The target is thioredoxin from Marinobacterium rhizophilum.

Target sequence: MSDQVNSVSDANFAQEVLASELPVVVDFWAPWCKPCEDVAPVVASLAQTYAGKVRFVKLNVDENPQITGEMGIRGLPTLMLLRDGEVVNTKVGALPAAQMTAWLDGRLAAG

Starting nanobody, numbered sequentially along its chain: QVQLQESGGGLVQPGGSLRLSCAASGTDISKLLMGWYRQAPGKERELVASILRLGYTTYAESVEGRFTISRDNVKNTLYLQMNSLKPEDTAMYYCRDFGGRSWGQGTQVTVSS

None of these binders has been made or tested, so all structures and binding effects are predictions.

## Position 50

What does S50A do in the binder's CDR2, where serine only grazes target A14?

The design ranks lower than the starting nanobody, which remains the current lead. Alanine grazes A14 just as serine does, so the contacts leave the loss unexplained.

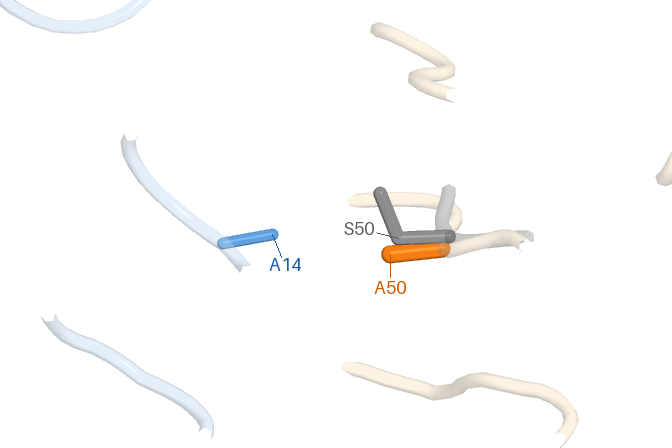
S50A beside target A14, with the old side chain gray, the new one orange and target residues blue. Each close-up shows one of several predicted models, with close polar atoms joined by dashes; the text goes by what most predictions agree on, which may be fewer bonds.

## Position 98

Binder F98, in CDR3, rests against L18 on a target helix. How does F98H fare?

The modelled interaction gets weaker. Histidine still reaches L18, but its smaller, more polar ring is probably a poorer partner for leucine.

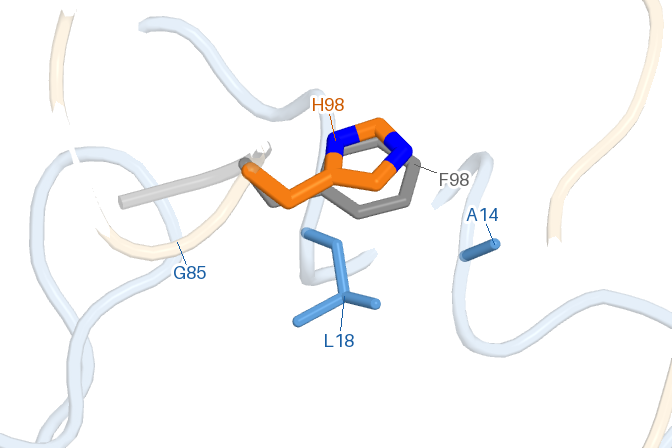
F98H with target A14, L18 and G85.

## Positions 50 and 56

What if S50A, next to target A14, is joined by Y56W, replacing a CDR2 tyrosine that lies against target D10 and Q66?

The pair is predicted to be strongly deleterious, and the binder cannot be placed reliably. S50A alone costs less, which suggests that the bulky tryptophan adds to the damage.

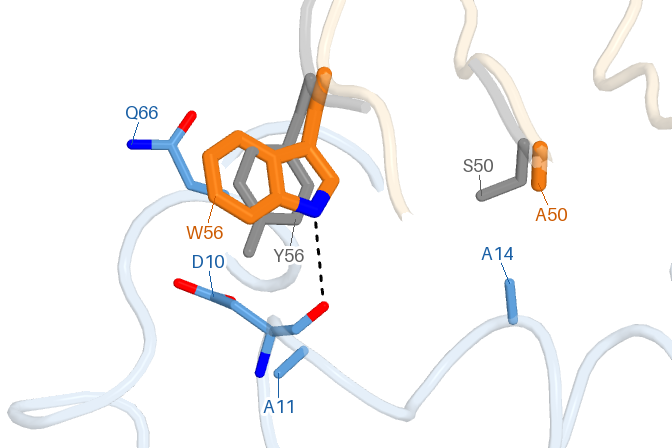
Y56W and S50A with target D10, A11, A14 and Q66.

## Positions 52 and 56

Binder L52 leans on target E70, and Y56 on target D10 and Q66. What follows from L52G with Y56F?

This design ranks far lower, with no dependable binding geometry. Losing the leucine side chain, the tyrosine hydroxyl or both may unsettle CDR2.

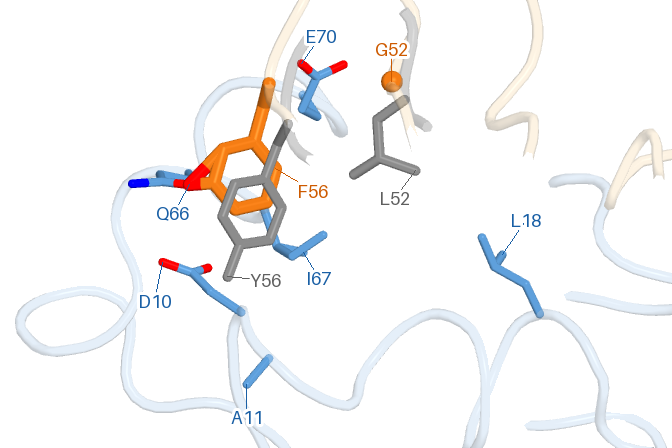
Y56F and L52G with target D10, A11, L18, Q66, I67 and E70.

## Positions 53 and 56

What happens with R53H and Y56K? Binder R53 forms a salt bridge and hydrogen bonds with target E70, while Y56 covers target D10 and Q66.

The modelled interface deteriorates sharply, and the binder's position becomes uncertain. Histidine is shorter than arginine and mostly uncharged, and lysine lacks tyrosine's flat ring, so either could be responsible.

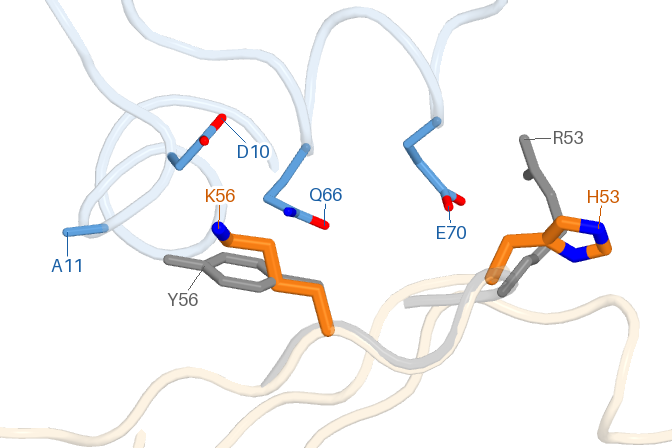
Y56K and R53H, overlaid on the earlier design's pose, with target D10, A11, Q66 and E70.

## Positions 52 and 101

How does L52T combine with R101G, given that binder L52 touches target E70 and R101, in CDR3, makes a salt bridge to target D84?

The design falls far below the current lead and yields no trustworthy complex. Shrinking the leucine and removing the charge may both matter, but their effects cannot be separated.

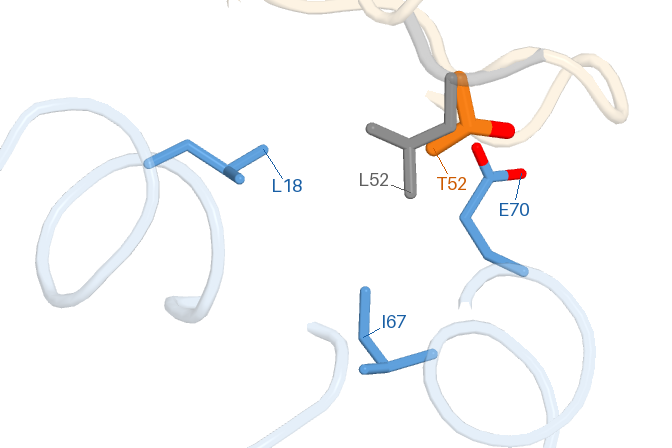
L52T, overlaid on the earlier design's pose, with target L18, I67 and E70.

## Positions 28 and 33

In the binder's CDR1, D28 has no stable target contact and L33 sits against target L18 and E70. What do D28T and L33W bring?

The modelled interaction gets stronger, and this design becomes the current lead. W33 keeps L18, reaches target M71, G85 and V87, and hydrogen-bonds to E70, although binder R53 loses its salt bridge and packing with E70. A large ring with an NH donor plausibly suits this hydrophobic patch with an acidic edge. T28 still has no stable contact, so tryptophan is the likelier contributor, though it is not tried alone.

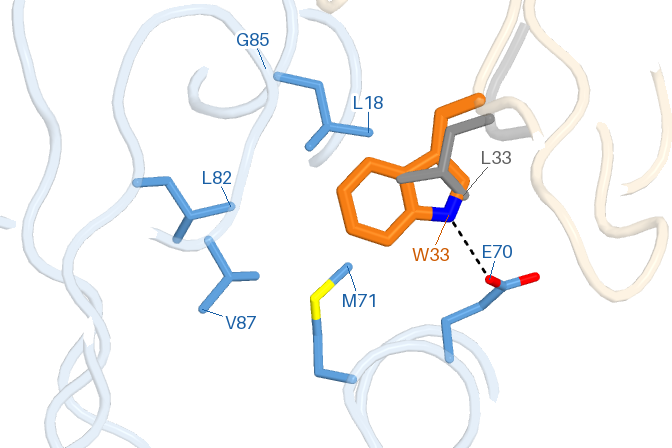
L33W with target L18, E70, M71, L82, G85 and V87.

## Position 54

Binder L54, in CDR2, lies against target E70 and hydrogen-bonds to it through its own backbone. What is the effect of L54V?

It is predicted to be highly deleterious. Valine only brushes target Q66 and E70, and the backbone hydrogen bond disappears. Neighboring contacts shift, and even the return of the R53 salt bridge does not compensate. A short side chain branched near the backbone may keep the loop from seating.

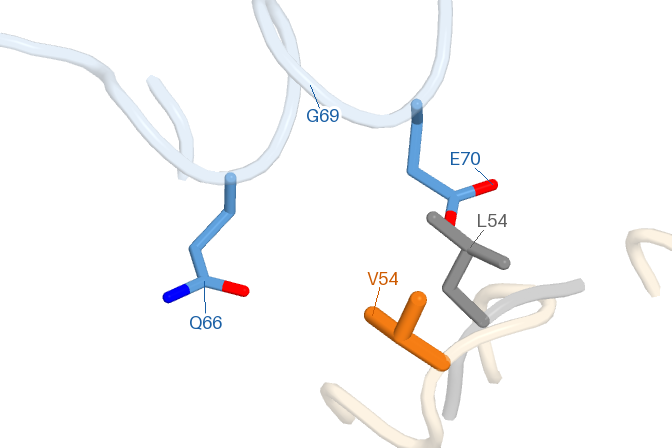
L54V with target Q66, G69 and E70.

## Positions 52 and 56 with W33

With W33 in the binder, what do L52G and Y56F do? The old residues still meet target E70 (L52) and target D10 and Q66 (Y56).

The design ranks lower than the current lead. F56 keeps the tyrosine's partners and adds target I67, but G52 scarcely reaches E70. W33 trades its E70 hydrogen bond and G85 contact for packing against I67 and E70, hinting that L52 may help orient its ring.

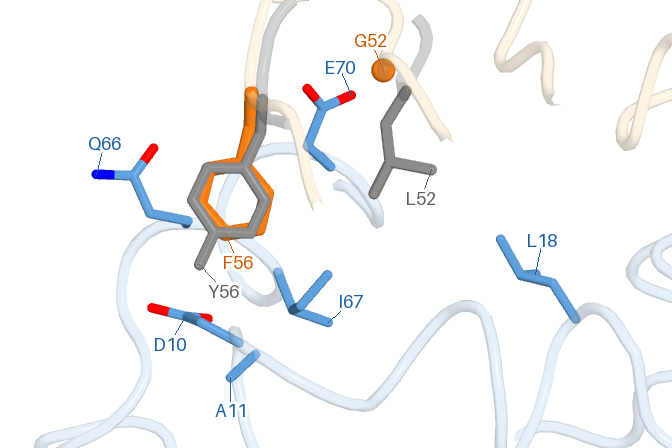
Y56F and L52G with target D10, A11, L18, Q66, I67 and E70.

## Position 58

What comes of T58S, where the CDR2 threonine touches A11 in a target loop?

The substitution is predicted to be neutral and is not kept. Serine only skims target A11 and A14, while binder L52 gains contact with target L18. The threonine methyl seems to contribute little.

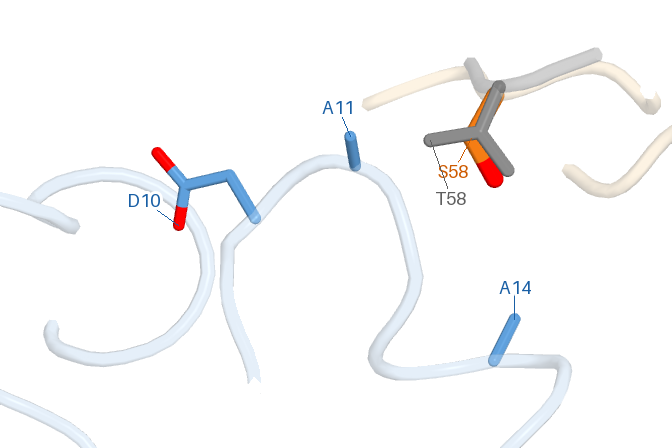
T58S with target D10, A11 and A14.

## Position 99

Binder G99, in CDR3, lightly touches target D84, G85 and E86. How does G99Q compare?

The modelled interaction gets much weaker. Glutamine makes no firmer contact with these residues, and W33 loses its hydrogen bond to target E70. The long polar side chain may disturb the fit without finding a partner.

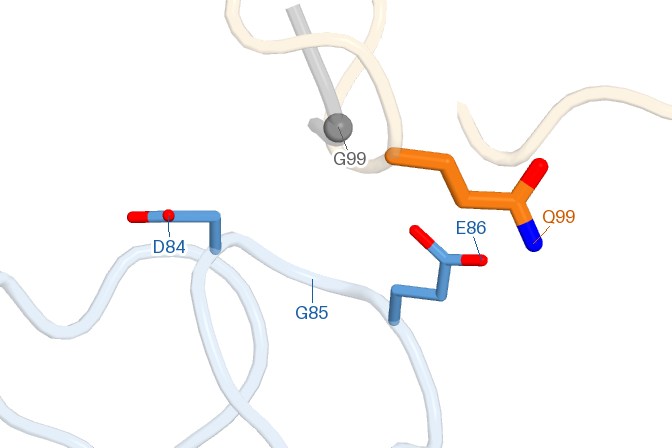
G99Q with target D84, G85 and E86.

## Position 54 again

What does L54R change, given leucine's packing and backbone hydrogen bond with target E70?

The modelled interface improves, making this the current lead. Arginine preserves both interactions, also lies against target G69, and hydrogen-bonds to that residue's backbone. Unlike valine, it probably has the reach to keep leucine's contacts while adding a polar one at its tip.

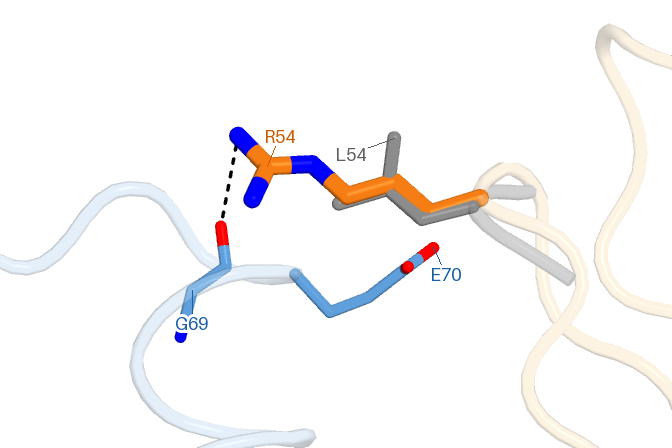
L54R with target G69 and E70.

## Positions 99 and 101

In the current lead, binder G99 grazes target D84 and G85, and R101 no longer has a lasting target contact. What about G99A with R101K?

Together they are predicted to be beneficial, and both are carried forward. A99 settles against E86 on a target strand, while K101 stays unengaged. A methyl group may fit where glutamine does not, although the gain cannot be assigned to either substitution alone.

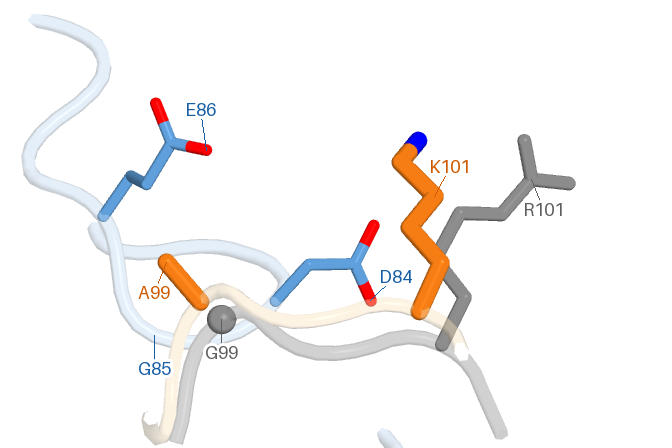
G99A and R101K with target D84, G85 and E86.

## Positions 50 and 56 again

How do S50N and Y56D fare, replacing the binder's serine near target A14 and its tyrosine against target D10 and Q66?

The design ranks far lower, and no convincing binding arrangement emerges. Aspartate gives up the ring and could be repelled by D10, while asparagine may crowd position 50.

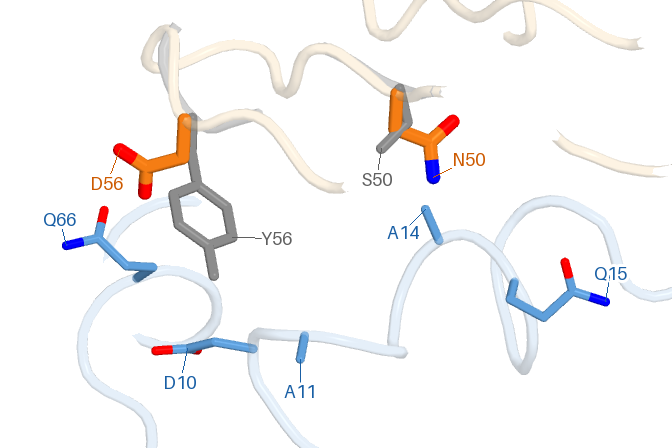
Y56D and S50N, overlaid on the earlier design's pose, with target D10, A11, A14, Q15 and Q66.

## Positions 33 and 54

Binder W33 spans target L18, E70, M71 and V87, and R54 engages target G69 and E70. What results from W33F with R54L?

The modelled interface deteriorates greatly. F33 retains only L18 and M71 and cannot donate a hydrogen bond to E70, while L54 loses G69. A new hydrogen bond from binder Y56 to the target's D10 backbone does not make up for this. Leucine has already ranked below arginine at 54, so both substitutions probably contribute.

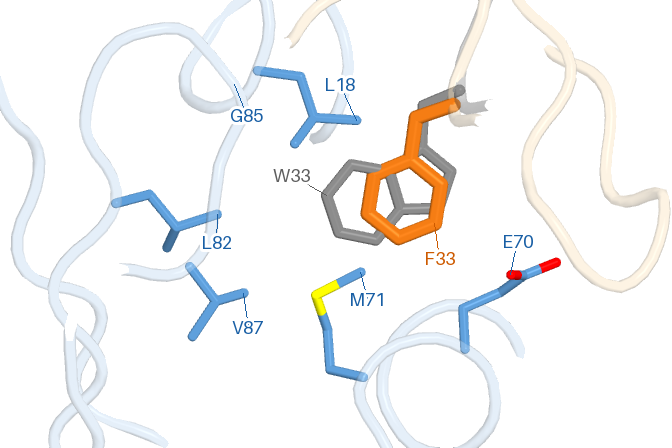
W33F with target L18, E70, M71, L82, G85 and V87.

## Positions 53 and 56 again

Binder R53 now holds target E70 only through its own backbone, and Y56 still covers target D10 and Q66. What do R53K and Y56S do?

The modelled interaction weakens substantially. K53 keeps the backbone hydrogen bond, whereas S56 loses D10 and hardly reaches Q66. The missing ring is the likelier cause, though neither substitution is tried separately.

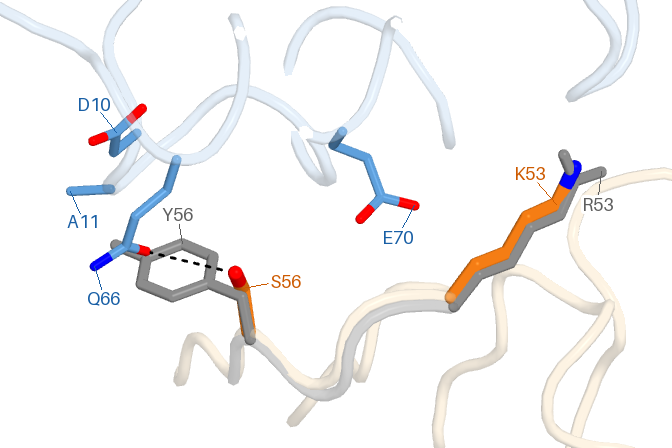
Y56S and R53K with target D10, A11, Q66 and E70.

## What the target asks of a binder

The best design carries D28T, L33W, L54R, G99A and R101K. It ranks far higher than the starting nanobody, and its interface is predicted with confidence.

Final sequence: QVQLQESGGGLVQPGGSLRLSCAASGTTISKLWMGWYRQAPGKERELVASILRRGYTTYAESVEGRFTISRDNVKNTLYLQMNSLKPEDTAMYYCRDFAGKSWGQGTQVTVSS

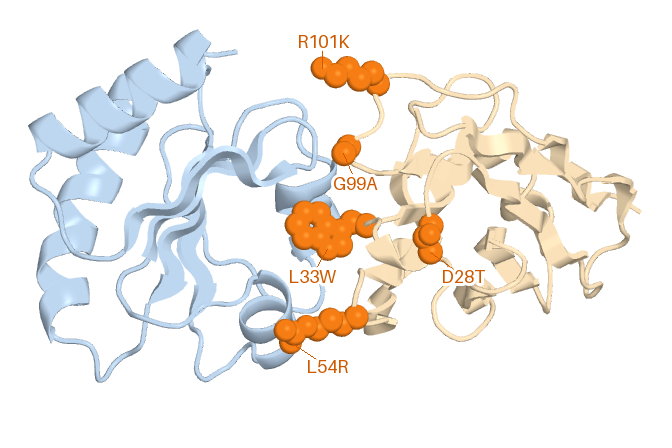
The whole final complex, with the target pale blue, the binder pale orange and side chains that differ from the start as orange spheres.

The predictions favor a binder built around target E70 and the hydrophobic patch of L18, M71 and V87. Tryptophan at binder position 33 covers that patch and hydrogen-bonds to E70. In CDR2, L52 lies against E70, the backbones of 53 and 54 hydrogen-bond to it, and arginine at 54 extends to target G69.

Around this center, the models favor phenylalanine at 98 against target L18 and A19, a small residue such as alanine at 99 beside target E86, and serine at 50. Tyrosine at 56 appears worth keeping against target D10 and Q66, although all its replacements come paired with other substitutions. Framework L47 touches target A14 and Q15 but is never varied, and position 58 tolerates serine or threonine.

The predictions argue against valine at 54, histidine at 98, glutamine at 99 and alanine at 50, and less directly against shrinking residues 33, 52 or 56. The starting salt bridges to target E70 and D84 appear dispensable once the binder carries W33, as the best design has neither.